Interviewer: The starting design is a 66-residue minibinder against a DUF3617 domain-containing protein from Sphingomonas.

Target sequence: MKPRLFLLAAALPLAACSGDIDLTNASIAEVADATASLEKPEAGQWRTDTRVVSFDAGADKTPAAAAIRDQVGDTATTEACLTEEEAGKPLFGDLSTAAGANCRFRRFALKGEQLDAEMACRNASGETLTVSQKGRYSASAVDLTATVRRGGIAAQAGGMVTRIVARRTGDCAEE

Starting binder sequence: MTEEEKKKKIEFEILVKYMKKYLVAFNAKERAETEKEAIKALKKHGIELAKSMDNLFWMIDAAHSV

Here is the predicted structure of the unmutated complex.
């Protein structure tokens, strides 16, 4: 007569097992390391639809804030070639153009294709951003909602919600 | 229309144009080049890009960062 626990362990395969990522309080480098073995985005031609779903300017009355508000509800579409070189780069946390910011992931979870990430950033001026990205992320398709909140010294600044829908549509067009 | 109102209208039109390009830019390189173009276009009309604008570009970059 054999232990029931032994049989139960043998009969319960872990179908959702390998490849799941769930990090807390992680650096960009730690997320890059954790995601290094994941399937990279497929190189090829991509179509991306970006829509600003909502925008809260806070106390910002600049023409730039008004220009963003003017785009709310509009879908912007682009097509571009993702090269093999670009596809091989680290997947997450590239904010190189905005602030030279110090960023950390409060949470980074990628379970199958379900992404749930929250990143907090602070720049040298003391301004802050919190970014939440949730939705589907795979090698050939993305459907994410990004929620961004401004804060810190720019405490009059509100936030923005965008939806980003991207899909690989085939090989890159002829040069 | 006052000179100040004319300047704000020109600024708004330039910013709408370049914000549209910024939103659809494929990568950080194209976003950086679009920002440079916007600064240049504003400068032709004697308009300086306000520091608060960097924060707005940062929001857009952050939305595409994952």
């Amino acid at each position: 007569m054999k232990p029931r626990l032994f049989l139960l362990a043998a009969a319960l395969p872990l179908a959702a097992c390998s490849g799941d990522i769930d990090l807390t309080n992680a650096s960009i480098a730690e997320v890059a390391d954790a995601t290094a073995s994941l399937e990279k985005p497929e190189a090829g031609q991509w179509r991306t639809d970006t829509r600003v779903v909502s925008f809260d300017a806070g106390a910002d009355k600049t023409p730039a804030a008004a220009a963003i508000r003017d785009q709310v509800g509009d879908t912007a579409t682009t097509e571009a070639c993702l090269t093999e070189e670009e596809a091989g780069k680290p997947l997450f946390g590239d904010l190189s153009t905005a602030a030279g910011a110090n960023c950390r992931f409060r949470r980074f979870a990628l379970k199958g294709e379900q992404l749930d990430a929250e990143m907090a950033c602070r720049n040298a001026s003391g301004e802050t951003l919190t970014v939440s990205q949730k939705g589907r992320y795979s090698a050939s398709a993305v459907d994410l909602t990004a929620t961004v909140r401004r804060g810190g010294i720019a405490a009059q600044a509100g936030g923005m919600v965008t939806r980003i829908v991207a899909r690989r549509t085939g090989d890159c067009a002829e040069e | 229309m006052t000179e100040e109102e004319k300047k704000k209208k020109i600024e708004f039109e330039i910013l709408v144009k370049y914000m549209k390009k910024y939103l659809v830019a494929f990568n950080a390189k194209e976003r950086a080049e679009t920002e440079k173009e916007a600064i240049k276009a504003l400068k032709k009309h004697g308009i300086e890009l306000a520091k608060s604008m960097d924060n707005l570009f940062w929001m857009i970059d952050a939305a595409h960062s994952v």

How does the binder sit?

Designer: It leans on its first and third helices. In helix 1, L15, V16 and M19 lie along the target's helical stretch from P63 to I68. From helix 3, L56 reaches that same stretch, W58 settles among target residues including A101, C121 and L129, and M59 meets the target's F55, V148 and M160. All the structures here, and every gain, loss or tie, come from computation rather than measurement.

Interviewer: What does A63Y do, near the end of helix 3?

Designer: Predicted binding is weaker than for the starting design. The binder's A63 hydrogen-bonds through its backbone to the target's Q133, but the tyrosine mutant cannot be placed reliably. The large ring may be hard to accommodate, though there are no dependable contacts to confirm that.

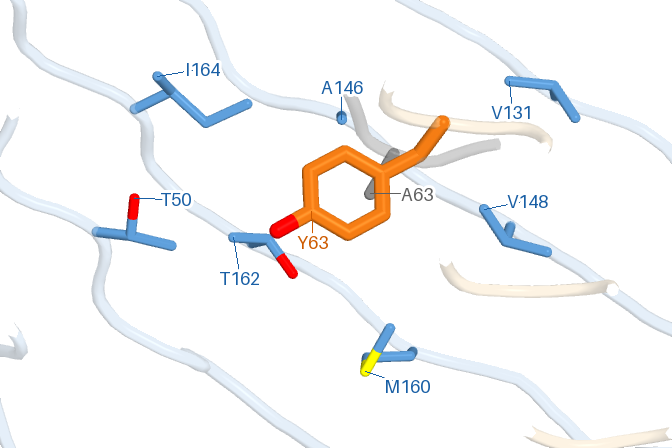
A63Y, with the old side chain in gray, the new one in orange, and target residues including V148, M160 and T162 in blue. Here and below, any dashes link polar atoms that lie close in one sampled model; some don't hold up in repeat predictions, and the text doesn't count them.

Interviewer: And E35K, in helix 2?

Designer: Predicted affinity rises sharply, and this mutant becomes the incumbent, the design to beat. Neither glutamate nor lysine keeps a stable contact with the target. Elsewhere, the binder's L23 and V24 gain packing against the target's M160 and T50 respectively, and its N55 gains a hydrogen bond to the target's E127. Reversing the charge may alter the overall electrostatics or how the helices settle, but the effect appears indirect.

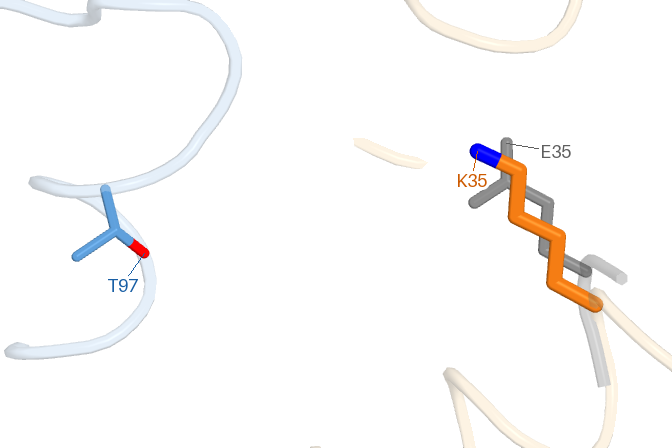
E35K, shown with the target's T97.

Interviewer: With K35 in place, how does F26L fare?

Designer: It weakens predicted binding. From a binder loop, F26 spreads across the target's W46, A80, C81 and L82, whereas leucine reaches only A80. The bond from the binder's N55 to the target's E127 also goes. Leucine is still hydrophobic, but probably cannot cover the patch that the ring occupies in this pose.

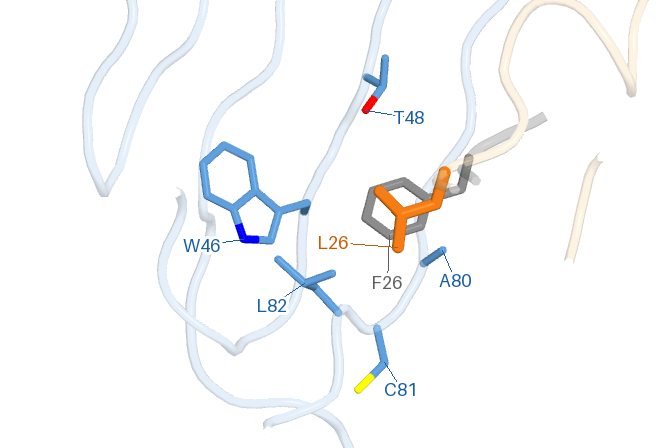
F26L beside the target's W46, A80, C81 and L82.

Interviewer: What about F26R at the same position?

Designer: Predicted affinity falls steeply. Arginine keeps the contact with the target's A80, hydrogen-bonds to the backbone of C81 and forms a salt bridge with E86. However, it gives up the target's W46 and L82, and the binder's L23 and V24 lose their recently gained packing. The polar contacts apparently do not repay those losses, so F26 stays.

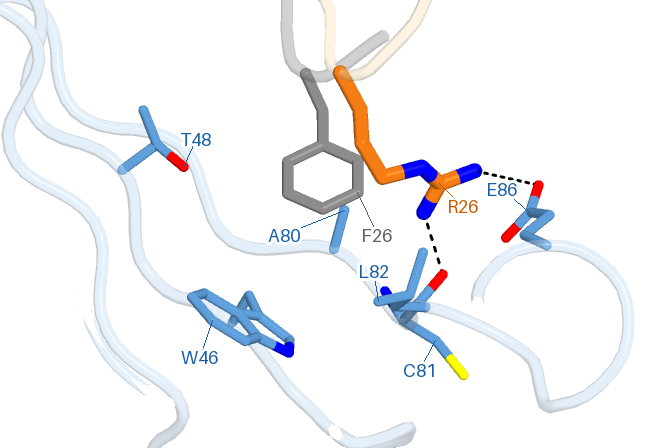
F26R with the target's W46, A80, C81, L82 and E86.

Interviewer: What happens with L15E, in helix 1?

Designer: Binding is predicted to be much weaker. The leucine rests against the target's P63 and A64, while the glutamate mutant has no trustworthy pose. A charge would be poorly suited to those nonpolar side chains, although that is an inference from the old contacts alone.

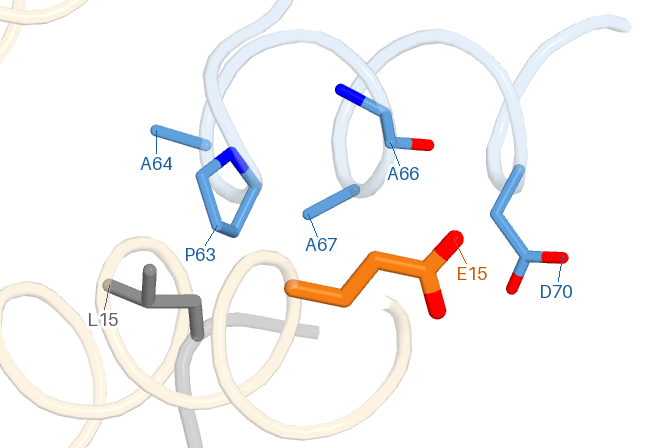
L15E, with the mutant laid onto the earlier design's pose, near the target's P63, A64 and A67.

Interviewer: How about A28T, in helix 2?

Designer: Predicted affinity is essentially unchanged. Alanine already touches the target's D94, and threonine keeps that contact while adding a hydrogen bond to it. Such a bond may do little more than replace bonds to water. The incumbent keeps alanine.

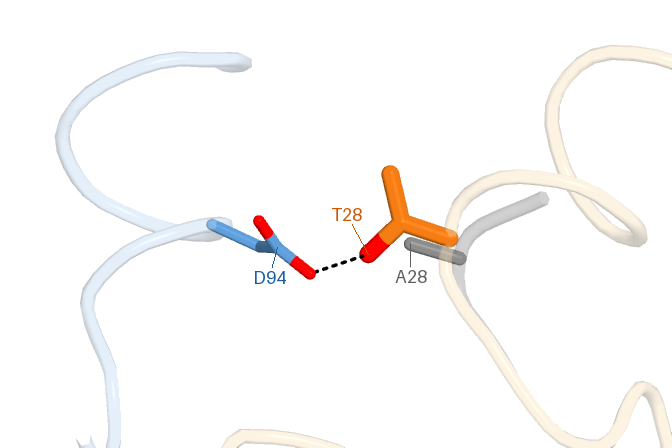
A28T next to the target's D94.

Interviewer: Back in helix 3, what comes of M59L?

Designer: The change lowers predicted affinity. Methionine lies among the target's F55, V148, R150, G159 and M160, and leucine retains only V148. Helix 1 contacts also shift. The site seems to suit a long, flexible side chain better than a shorter, branched one.

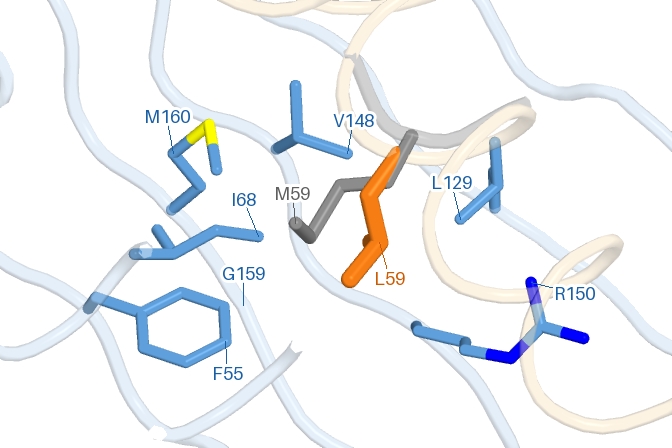
M59L among the target's F55, V148, R150, G159 and M160.

Interviewer: And next door, I60L?

Designer: Predicted binding is weaker. Isoleucine only grazes the target's I68 and M160, and leucine packs against both. Yet the binder's L23 loses the target's M160, V24 loses the target's T50, and A63 loses its backbone bond to the target's Q133. A closer local fit may come at the expense of the surrounding interface.

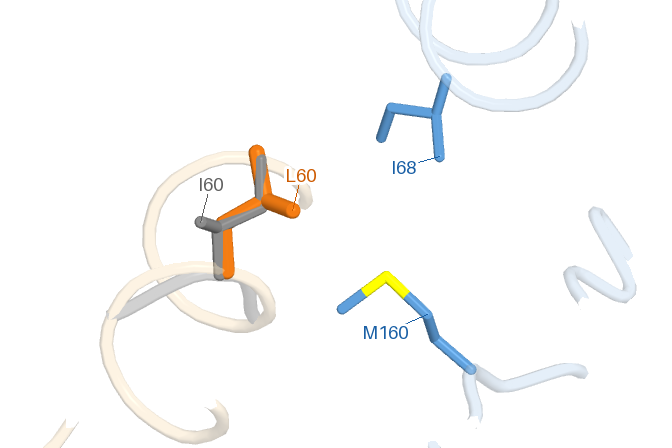
I60L with the target's I68 and M160.

Interviewer: What does K20Y do in helix 1?

Designer: Predicted affinity falls. Lysine lies against the target's Q71, and tyrosine keeps that contact while also reaching A76. The contacts do not explain the decline. Losing a positive charge is one possible cause.

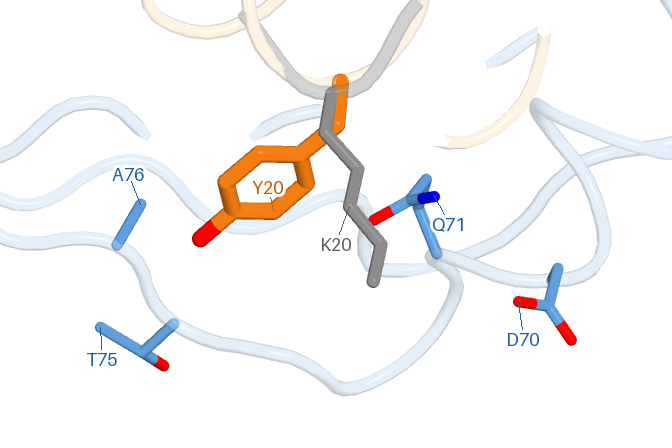
K20Y near the target's Q71 and A76.

Interviewer: How does L56K, in helix 3, compare with the incumbent?

Designer: Its predicted binding is far weaker. Leucine nestles against the target's A64, A65 and I68. Lysine touches T62 and A64 instead, and brings its positive charge close to the target's R150. The binder's M19 also loses the target's I68. Charge repulsion and lost hydrophobic packing probably both contribute.

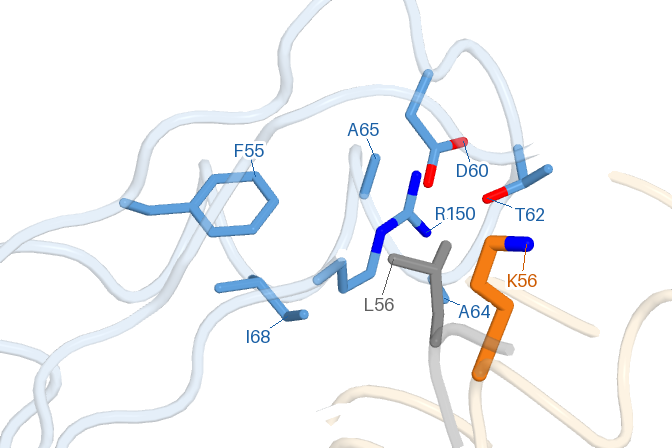
L56K amid the target's T62, A64, A65, I68 and R150.

Interviewer: And the neighboring change, N55F?

Designer: It makes little difference to predicted binding. Asparagine hydrogen-bonds to the target's E127 and R150, whereas phenylalanine packs against both and against L129. With other contacts coming and going nearby, this looks like an even trade of polar bonds for packing. N55 is retained.

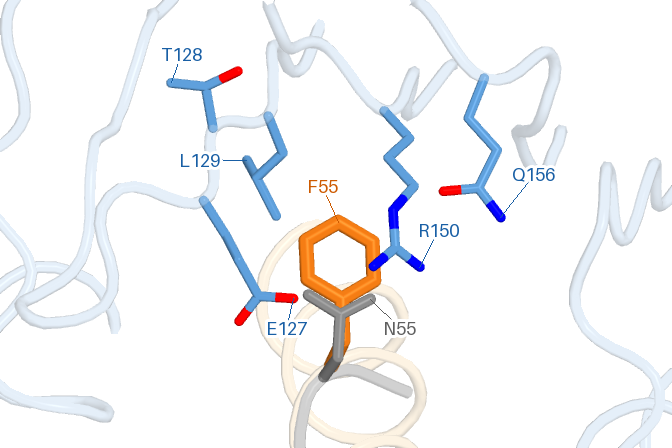
N55F beside the target's E127, L129 and R150.

Interviewer: What is the result of F12D, in helix 1?

Designer: Predicted binding is stronger, making F12D/E35K the incumbent. Phenylalanine touches the target's A66, while aspartate sits against P63. The helix's other contacts rearrange: V16, K20 and L23 gain the target's P63, A67 and I68 respectively, while L15 leaves the target's P63 and A64, and K20 leaves its Q71. Removing the bulky ring may let the helix settle more favorably, since the aspartate shows no salt bridge to account for the gain.

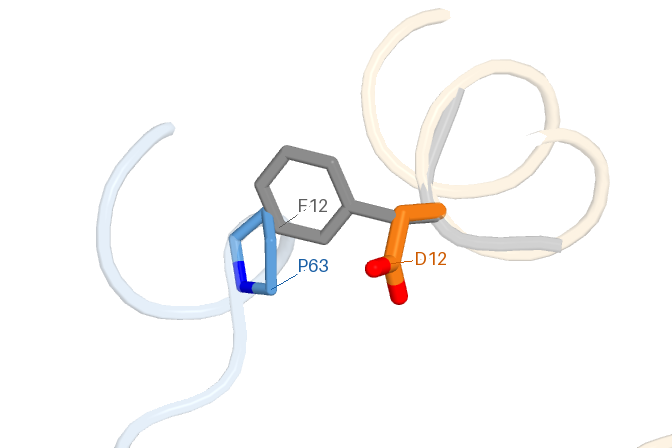
F12D, with the old binder laid onto the new pose, beside the target's P63.

Interviewer: On that background, what about W58L in helix 3?

Designer: Predicted affinity holds about level. Tryptophan spans the target's A99, A101, C121, N123 and E127 through L129. Leucine keeps A99 and L129 and picks up A98 and R150, while the binder's M53 and L56 gain packing against the target's A64. Those additions may offset the lost ring and the contacts that lapse elsewhere. The change is not carried forward.

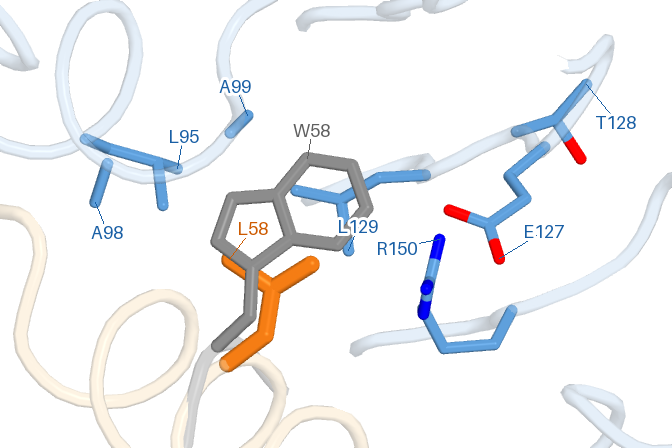
W58L with the target's A98, A99, L129 and R150.

Interviewer: How does A63I turn out?

Designer: It roughly ties the incumbent in predicted binding. Alanine here touches the target's M160 and makes a backbone hydrogen bond to T162. Isoleucine packs against A146, V148, M160 and T162, and its backbone bond goes to the target's Q133. There seems to be room for a medium-sized side chain, even if tyrosine is disfavored in the starting design, but filling it brings no clear benefit. Alanine stays.

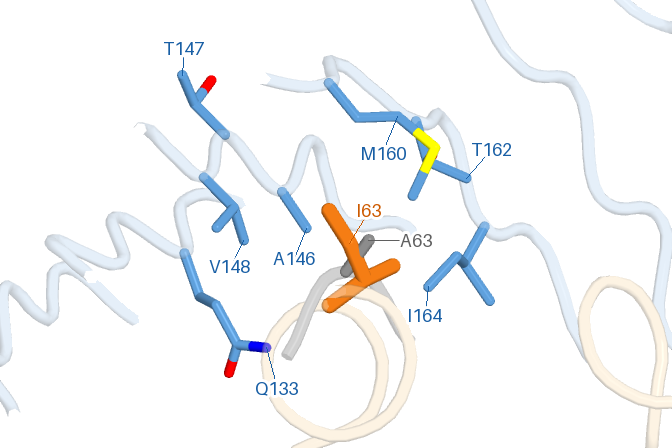
A63I among the target's Q133, A146, V148, M160 and T162.

Interviewer: What about S52Q, earlier in that helix?

Designer: There is no appreciable shift in predicted affinity. Serine just brushes the target's Q156, while the longer glutamine reaches its D60 and forms a hydrogen bond. The binder's N55 meanwhile loses packing against the target's E127. That loss, or the cost of fixing a flexible side chain in place, may cancel the new bond, and S52 remains.

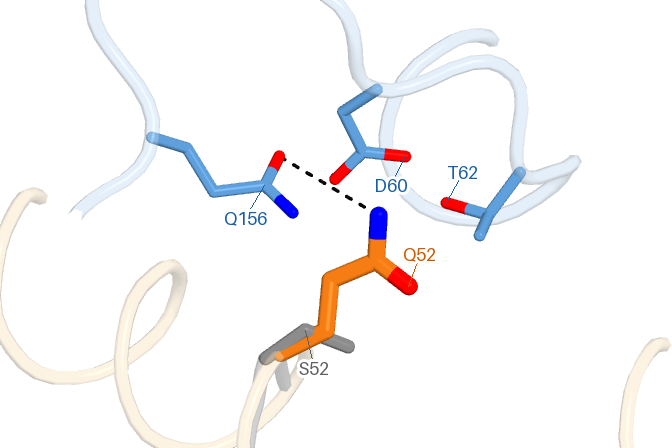
S52Q near the target's D60, T62 and Q156.

Interviewer: And W58F?

Designer: Predicted binding stays about the same. Phenylalanine preserves most of tryptophan's contacts, including the target's A101, C121 and L129, though not T128. The binder's N55 loses its hydrogen bond to the target's R150 and gains one to N123. Together with the leucine mutant, this suggests that the site accepts several sizable hydrophobic side chains. The incumbent keeps W58.

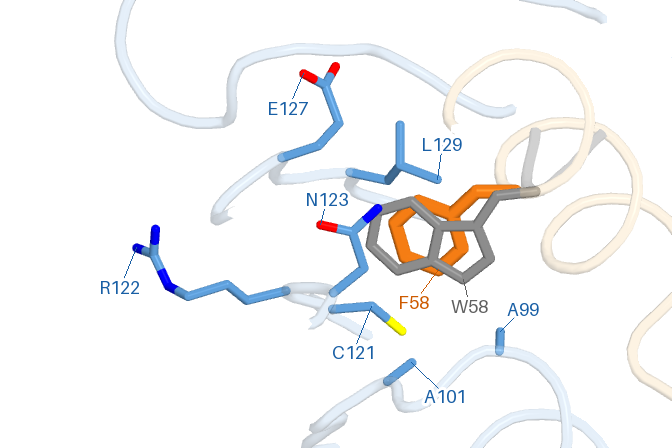
W58F with the target's A101, C121, N123, E127 and L129.

Interviewer: What does F26R do in the F12D/E35K background?

Designer: Predicted affinity rises, and the mutant takes over as the incumbent. Before this change, F26 touches only the target's A80, and arginine lies against T78 instead. The binder's V66 gains the target's V142 and I164, although its N27, A28 and L56 lose contacts with the target's E86, D94 and A65 respectively.

The same change sharply weakens predicted binding when F12 is present and the F26 ring also covers the target's W46, C81 and L82. With D12, that packing is already gone, so replacing the ring plausibly costs less.

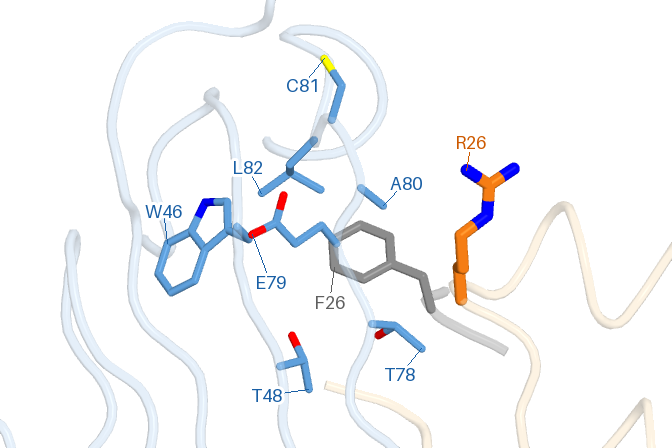
F26R with the target's W46, T78, A80 and L82.

Interviewer: Which design comes out best overall?

Designer: F12D/F26R/E35K, which has a confidently modeled interface and far stronger predicted binding than the start.

Its sequence is: MTEEEKKKKIEDEILVKYMKKYLVARNAKERAETKKEAIKALKKHGIELAKSMDNLFWMIDAAHSV

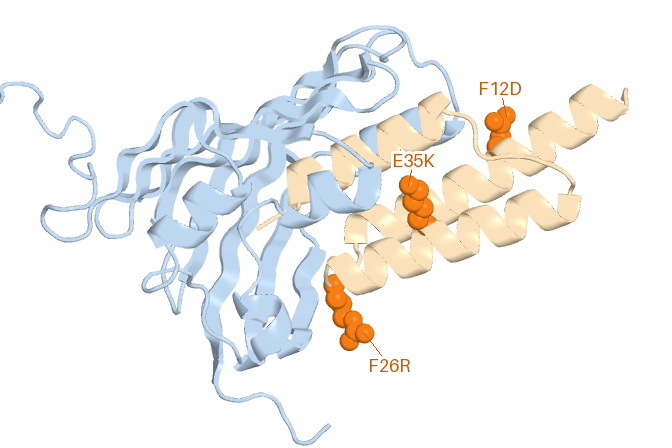
The whole final complex, with the target in pale blue, the binder in pale orange and the side chains of F12D/F26R/E35K as orange spheres.

Interviewer: So what does this target want from a binder?

Designer: The predictions favor a hydrophobic center on helix 3: leucine at 56 against the target's F55 and I68, flexible methionine at 59 reaching its V148 and M160, and isoleucine over leucine at 60. Binder position 58 accepts tryptophan, phenylalanine or leucine, and 55 can either hydrogen-bond or pack. On helix 1, M19 and L23 add nonpolar packing against the target's I68.

Around that center, they favor lysine over glutamate at binder position 35 and aspartate over phenylalanine at 12. Position 26 depends on its setting, with phenylalanine preferred alongside F12 and arginine alongside D12.

They disfavor lysine at 56, near the target's R150, as well as glutamate at 15 and tyrosine at 20 or 63, at least while F12 is present. Extra hydrogen bonds from 28 or 52 leave predicted affinity level, so a new contact is best judged together with what the rest of the interface gives up.